Mutating a nanobody against a Nostoc tetratricopeptide repeat protein

The nanobody studied here covers a mostly helical surface of a tetratricopeptide repeat protein from Nostoc sp. Leucines, alanines and an isoleucine give this surface a nonpolar middle, and around them lie glutamines, several glutamates and a few basic side chains. All structures and binding outcomes here are computational predictions from a model, not measurements.

The target sequence, which may be one domain of the protein: MKQKPDDVVAYVRLAKLLSDQNKTEAALALFQQALKIEPSVQIYTDLGMWLLDIQKPEEAIAAFQEALRLNPGHQNAAQAFNKLQHNSHDR

The starting nanobody: QVQLVESGGGSVQAGGSLRLSCAASGNITRFFEMGWFRQGPGKEREGVASITIVTLRTYYTDSVKGRFTISQDNAKNTIYLQMNSLKPEDTAMYFCAGVKRFVEDSGPNFPPDYWGRGTQVTVSS

Here is the predicted structure of the unmutated complex.
Amino acid sequence: MKQKPDDVVAYVRLAKLLSDQNKTEAALALFQQALKIEPSVQIYTDLGMWLLDIQKPEEAIAAFQEALRLNPGHQNAAQAFNKLQHNSHDR
Amino acid sequence: QVQLVESGGGSVQAGGSLRLSCAASGNITRFFEMGWFRQGPGKEREGVASITIVTLRTYYTDSVKGRFTISQDNAKNTIYLQMNSLKPEDTAMYFCAGVKRFVEDSGPNFPPDYWGRGTQVTVSS
């Protein structure tokens, strides 16, 4: 079966379900499959938000940076990135 | 402690191809960035290619862009360097490297904390 843009949305949704089951590595693999198909602002933003949810803020910074590289005006990625930069020294 | 083991080096004629592998003894998704460095005869070690493991963003030094491709396979805990259109100046000892801590300046010359022992690549005219 050929992969299509609708498959990307399904990969992200399944990744979040797997993450809820504490299957973090499998969830990452699905985000990465989505990125290989469509390395988009939305997928990078979703990845960054998910990394925050699993308490990986440094990796989230990297994901939001990629979203902002593709679209510097993306509001959700910019807000999240900005907040993380102010908090990165407190670790 | 994670160990990095390179393989796939060898001798090849100019214009040829080689694929290097770097197998990690642990889970590579715990690395922030991994990559390949090389040291040619009489030269300092230089970064060649790197990848930020979570985002899959790749970086290359200018002399290899378009010829080399870095990739990863999380299930095998391995990164690869596909080297095409090889030139004699690519002759070097190639080292796998990685860093687990956050790196602000990602790129082929990222600051690794982990090193492999290297694999020799020799490209003859």

Residues are numbered sequentially along each chain, with no antibody numbering scheme. In the starting complex, the binder's CDR2 lies across the middle of the site. The backbone of its I53 and V54 hydrogen-bonds to target Q32, as does framework residue N74. Binder V54 rests against target L47, L51 and E59, binder T55 against target A62 and A63, and binder L56 against target Q32 and K36. Binder R57 forms a salt bridge with target E66, close to the like-charged target R69.

From CDR1, N27 hydrogen-bonds to target E25, T29 meets target L28, and F32 meets target A62. From CDR3, F102 lies against target E58 and I61. Every mutation below is in the binder, and each variant is built on and compared with the incumbent, the best design up to that point.

1. E104R, in CDR3, ranks better than the starting design. The original glutamate has no lasting contact with the target, and the arginine only grazes target Q85. Exchanging a negative charge for a positive one could suit a site rich in glutamates, but no salt bridge appears, and so faint a contact does not explain the gain. E104R is carried forward.

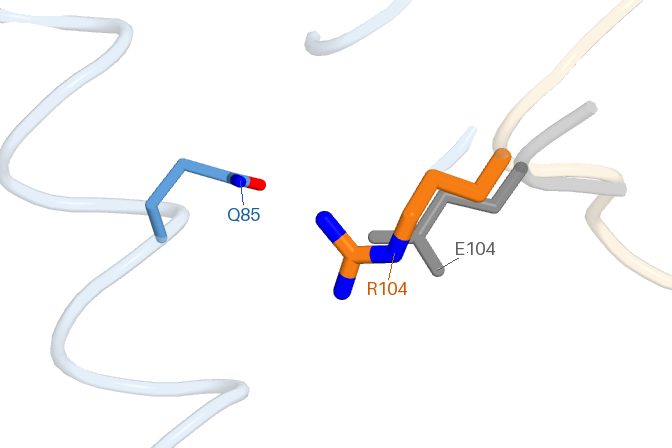
Binder mutation E104R near target Q85, with the old side chain in gray, the new one in orange and target residues in blue. In every panel, a dashed line is a polar contact in that particular model; the description keeps to bonds found in a majority of the models.

2. L56Y, in CDR2, makes the nanobody far less likely to bind, by the model. The leucine lies against target Q32 and K36, whose side chains offer nonpolar stretches behind their polar tips. With tyrosine there, the model cannot place the binder with confidence, so there are no reliable new contacts to compare. A rigid ring may fit poorly beside target Q32, which also anchors the loop's backbone. The incumbent keeps L56.

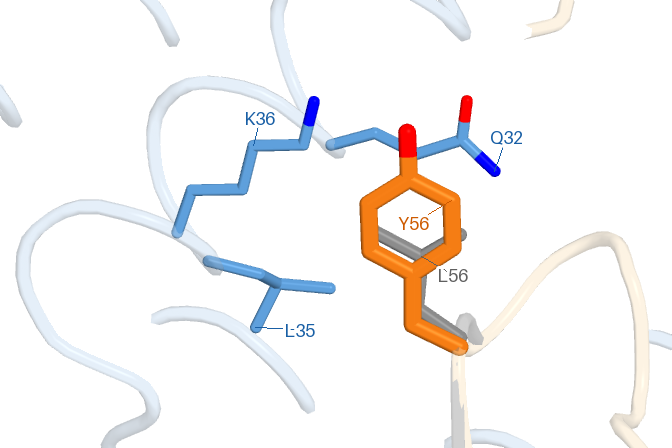
Binder mutation L56Y with target Q32, L35 and K36.

3. With R30S/E33Q, both in CDR1, the design ranks better. Neither position holds a contact with the target before or after, so the interface offers no direct explanation. The pair replaces a positive and a negative side chain with neutral polar ones, leaving the net charge unchanged, and might affect how the loop settles. The gain cannot be assigned to either mutation alone, and both join the incumbent.

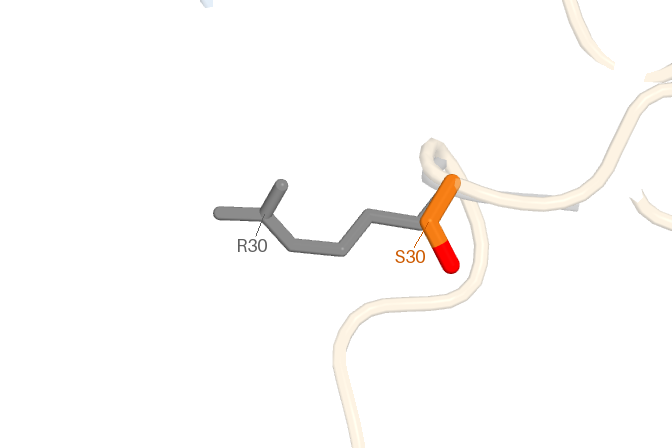
Binder mutation R30S, with no target residue near enough to be drawn.

4. L56I ranks worse than the incumbent. Isoleucine preserves the leucine's contacts with target Q32 and K36 and also reaches target L35, while neighboring binder T55 picks up target Y44. Added contacts evidently need not mean a better design. Isoleucine has the same size as leucine but branches closer to the backbone, so shape may matter here as well as nonpolar character. The mutation is dropped.

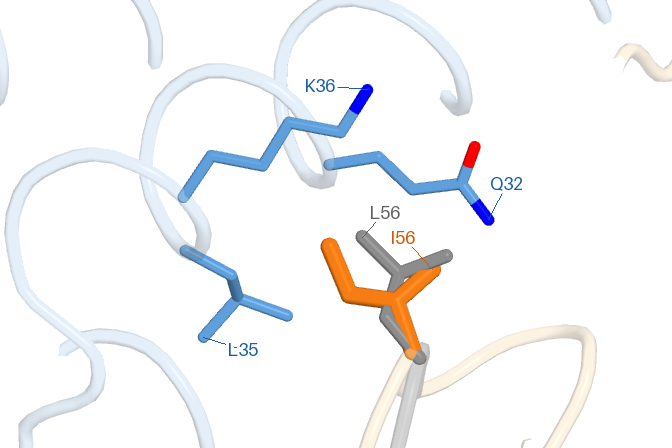
Binder mutation L56I with target Q32, L35 and K36.

5. T55K/L56M changes adjacent CDR2 residues and ranks far worse. In the incumbent, T55 sits against target A62, A63 and E66, and L56 against target Q32 and K36. The variant has no dependable modelled position on the target. Lysine might seem a partner for target E66, but a long, charged side chain probably fits badly where a compact one nestles against alanines. Methionine also trades leucine's branched shape for a flexible chain, so either mutation could be responsible. Neither is kept.

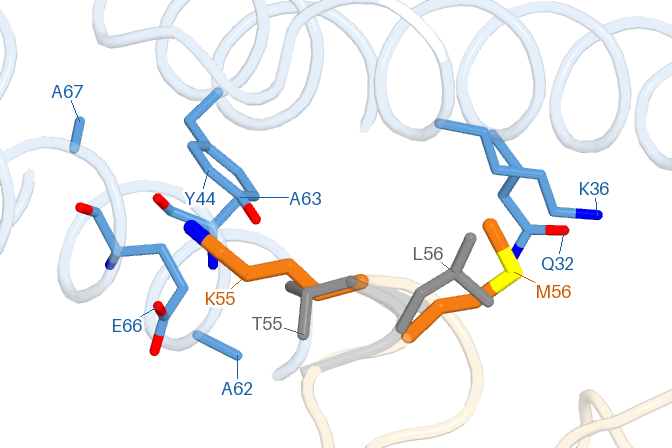
The T55K/L56M variant laid onto the earlier design's pose, with target Q32, K36, Y44, A62, A63, E66 and A67.

6. The model finds F32W/I53T, in CDR1 and CDR2, far less likely to bind. Tryptophan retains the phenylalanine's contact with target A62 and also lies against target E59. Threonine retains the hydrogen bond to target Q32, which is made by the backbone. Elsewhere the contacts move: binder V54 exchanges target E59 for L28, binder T55 leaves target E66 and makes a backbone hydrogen bond to target Y44, and binder F102 loses target I61. This suggests that the binder sits differently, though the larger ring and the more polar residue 53 cannot be judged separately. The incumbent stands.

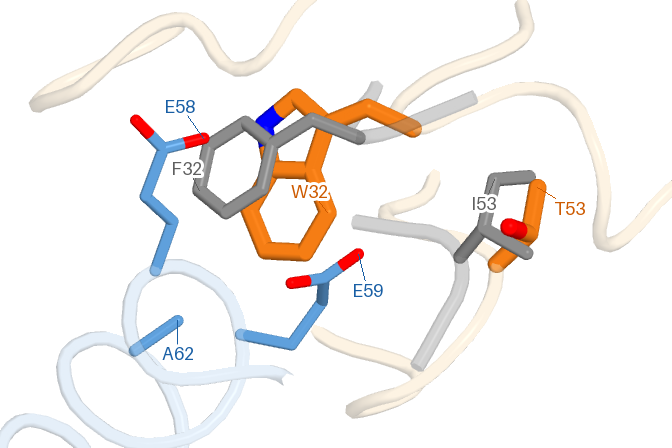
Binder mutations F32W/I53T with target E58, E59 and A62.

7. For T55S, in CDR2, the ranking is far worse. Serine keeps threonine's hydroxyl and lacks only its methyl group, yet the contacts with target A62, A63 and E66 disappear. A backbone hydrogen bond to target Y44 takes their place. The likely reading is that the methyl fills space against the target's alanines and helps seat the loop, and that the new hydrogen bond is a poor substitute. T55 stays.

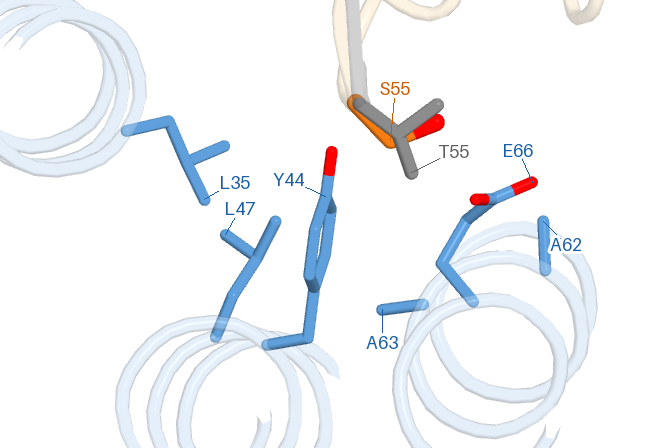
Binder mutation T55S with target L35, Y44, L47, A62, A63 and E66.

8. R104E restores the original CDR3 glutamate and ranks about the same as the incumbent. The arginine brushes target Q85 and H89, whereas the glutamate makes no consistent contact. This tempers the result of variant 1: with R30S/E33Q now present, reversing the charge makes no clear difference. Position 104 therefore looks peripheral, with no firm need for a positive charge. Since the reversal brings no gain, R104 remains.

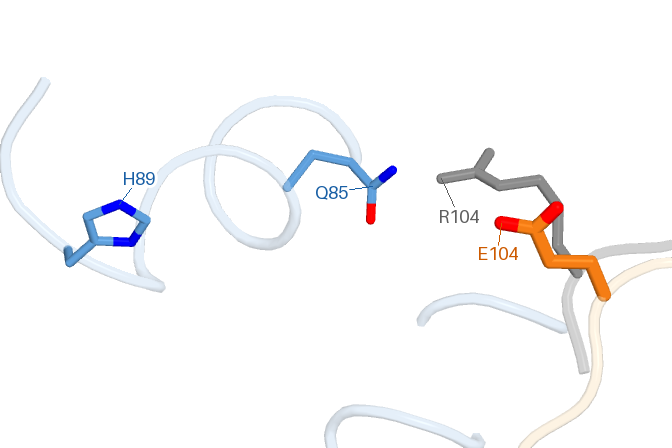
Binder mutation R104E with target Q85 and H89.

9. I53T/L56F, both in CDR2, is far less likely to bind according to the model. The incumbent engages target Q32 through the backbone of I53 and through L56, which also meets target K36. For the variant, the placement of the binder is too uncertain to read contacts from. It combines an aromatic ring at 56, as in variant 2, with the threonine of variant 6, and both of those also fared badly. This pair cannot separate the two effects, and it is discarded.

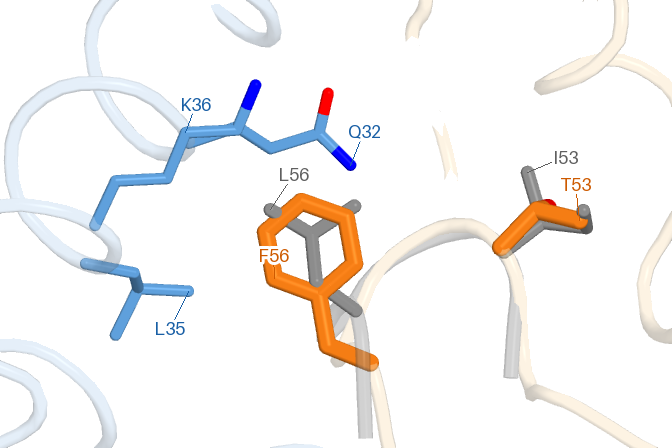
Binder mutations I53T/L56F with target Q32, L35 and K36.

10. Combining CDR1 and CDR3 mutations, F32Y/R104L ranks worse. Tyrosine hydrogen-bonds to target E58 and lies against target E59, but gives up the phenylalanine's contact with target A62. Leucine skims target Q65, where arginine had skimmed target Q85 and H89. A hydrogen bond on an exposed surface competes with water and may not repay lost nonpolar contact. The tolerance of position 104 in variant 8 casts suspicion on the tyrosine, but leucine is untested on its own. Both mutations are left behind.

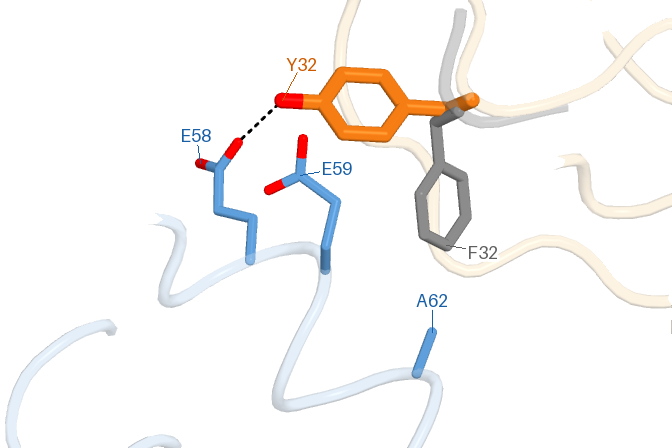
Binder mutation F32Y with target E58, E59 and A62.

11. By the model, F102R in CDR3 is more likely to bind than the incumbent. Arginine keeps the phenylalanine's contacts with target E58 and I61 and adds a salt bridge to E58. It plausibly suits this spot because its hydrocarbon stem can cover the isoleucine while its charged tip pairs with the glutamate. Unlike the tyrosine in variant 10, it gains a polar partner without surrendering an existing contact. This variant becomes the incumbent.

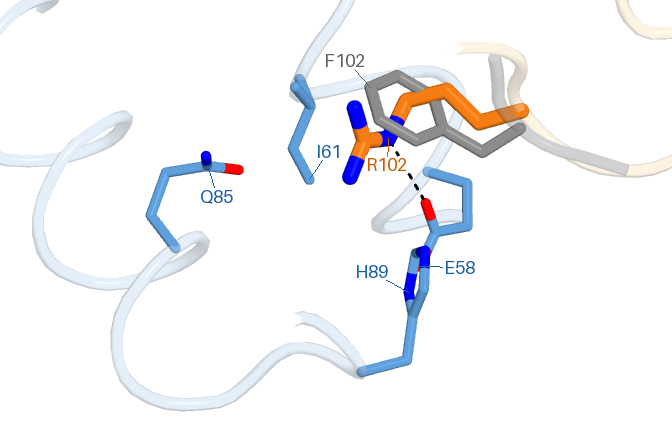
Binder mutation F102R with target E58, I61, Q85 and H89.

12. L56F on its own ranks far worse. Phenylalanine still meets target Q32 and K36, as leucine does, but binder T55 gains target Y44 and binder F32 loses a contact that it has with target E59 in the incumbent. These modest shifts do not account well for so large a drop, although they fit the idea that a ring displaces the loop. The result shows that L56F is harmful without I53T, and so could be enough to explain variant 9. Leucine is retained.

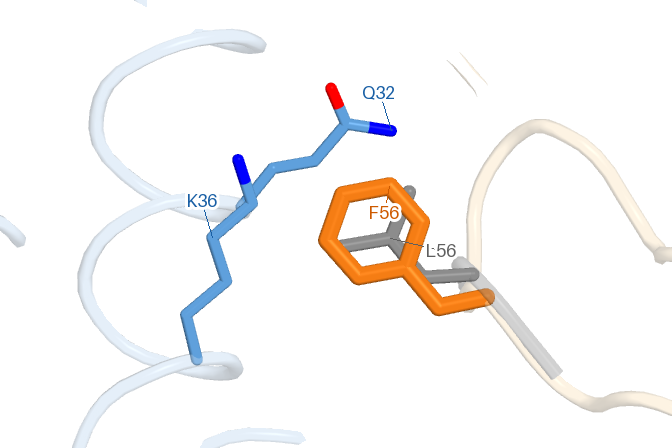
Binder mutation L56F with target Q32 and K36.

13. T55V leaves the ranking essentially unchanged. Valine has nearly the shape of threonine, with a methyl in place of the hydroxyl, and it keeps the contacts with target A62, A63 and E66. Binder F32 again loses target E59, this time at no evident cost. Together with T55S, this suggests that position 55 needs a small side chain branched next to the backbone and can do without the hydroxyl. The incumbent keeps its threonine.

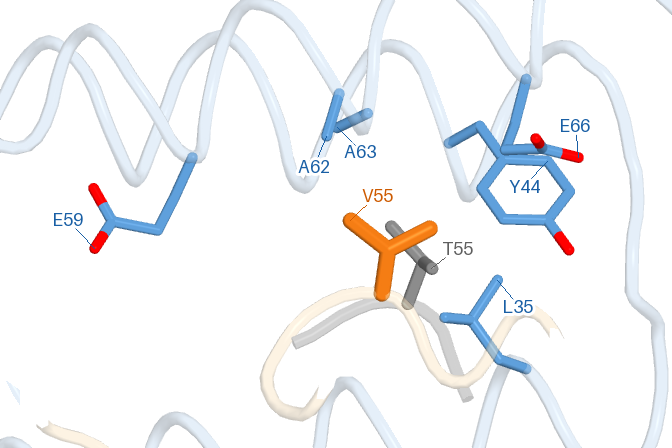
Binder mutation T55V with target L35, Y44, E59, A62, A63 and E66.

14. T52I/S106E, in CDR2 and CDR3, earns a better ranking. Residue 52 makes only glancing contact with target A62, whether it is threonine or isoleucine. The serine at 106 has no regular partner on the target, and the glutamate just reaches target Q65. Isoleucine may suit the nonpolar surroundings, and glutamate can accept a hydrogen bond from glutamine, although none is seen. The contacts are too light to explain the gain or to credit either mutation. Both are carried forward.

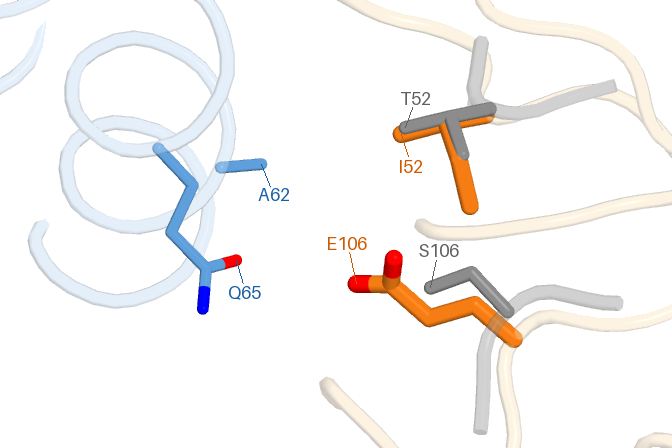
Binder mutations T52I/S106E with target A62 and Q65.

15. V103P, in CDR3, is about as likely to bind as the incumbent, by the model. Neither valine nor proline engages the target, but the adjacent binder R102 gains a backbone hydrogen bond to target E58. Proline restricts backbone motion and may reorient its neighbor, yet the extra bond brings no clear advantage. V103 stays.

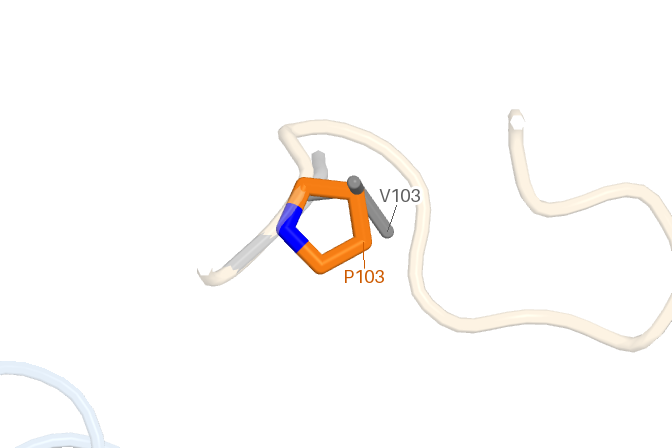
Binder mutation V103P, with no target residue near enough to be drawn.

16. With D105R, also in CDR3, the design ranks neither clearly better nor worse. Both aspartate and arginine remain without a stable partner on the target. As in variant 8, a charge reversal outside the main contact area matters little, which suggests that positive charge alone is not enough on this acidic surface. The mutation is not adopted.

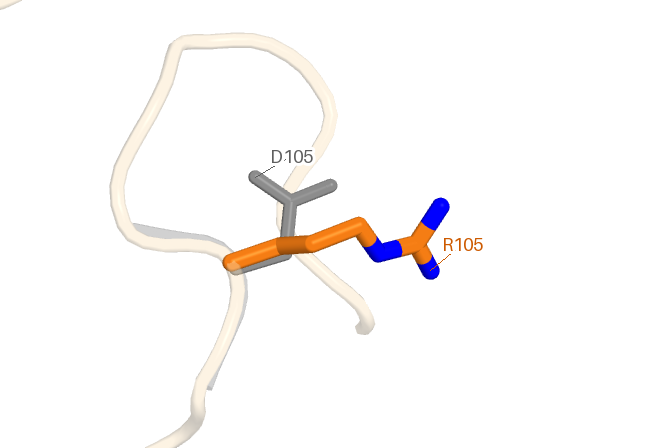
Binder mutation D105R, with no target residue near enough to be drawn.

The best design overall is variant 14, which carries R30S/E33Q/T52I/F102R/E104R/S106E. It ranks far better than the starting nanobody, and its interface is predicted with confidence.

The final sequence: QVQLVESGGGSVQAGGSLRLSCAASGNITSFFQMGWFRQGPGKEREGVASIIIVTLRTYYTDSVKGRFTISQDNAKNTIYLQMNSLKPEDTAMYFCAGVKRRVRDEGPNFPPDYWGRGTQVTVSS

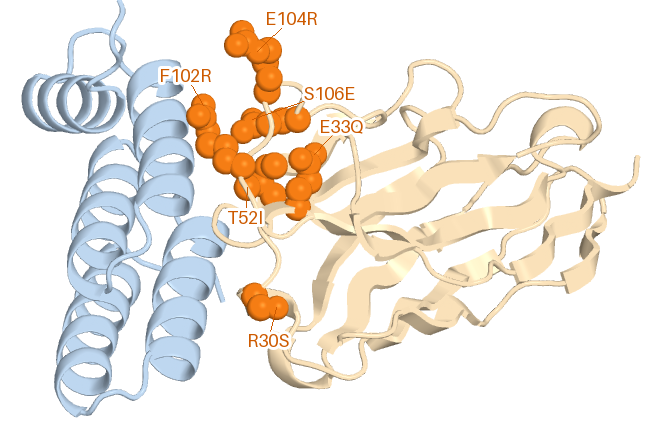
The whole final complex, with the target in pale blue, the binder in pale orange and side chains that differ from the start as orange spheres.

For this target, the predictions favor preserving the CDR2 core. The backbone of binder residues 53 and 54 hydrogen-bonds to target Q32, supported by framework N74, while binder V54 covers target L28, L47, L51 and E59. Position 55 does best with a compact branched side chain, threonine or valine, against target A62, A63 and E66. Position 56 favors leucine against target Q32 and K36. Binder R57 pairs with target E66, and binder N27 and T29 hold target E25 and L28, though these positions, like 54 and 74, are never varied.

Beside the core, the predictions support keeping binder F32 against target E59 and A62, with the caveat that its replacements are tested only in pairs. They favor arginine at 102 against target E58 and I61, although the salt bridge of variant 11 is not evident in the final model. The other retained mutations lie at or beyond the rim, where contacts do not explain their benefit.

The clearest things to avoid are an aromatic ring or isoleucine at 56 and serine at 55. Lysine at 55 and threonine at 53 are suspect, but appear only alongside other mutations. Every variant that brings binder residue 55 into contact with target Y44 ranks worse, which may signal a displaced loop. Overall, the model favors a close fit at the center, with charged side chains placed where they can reach a partner.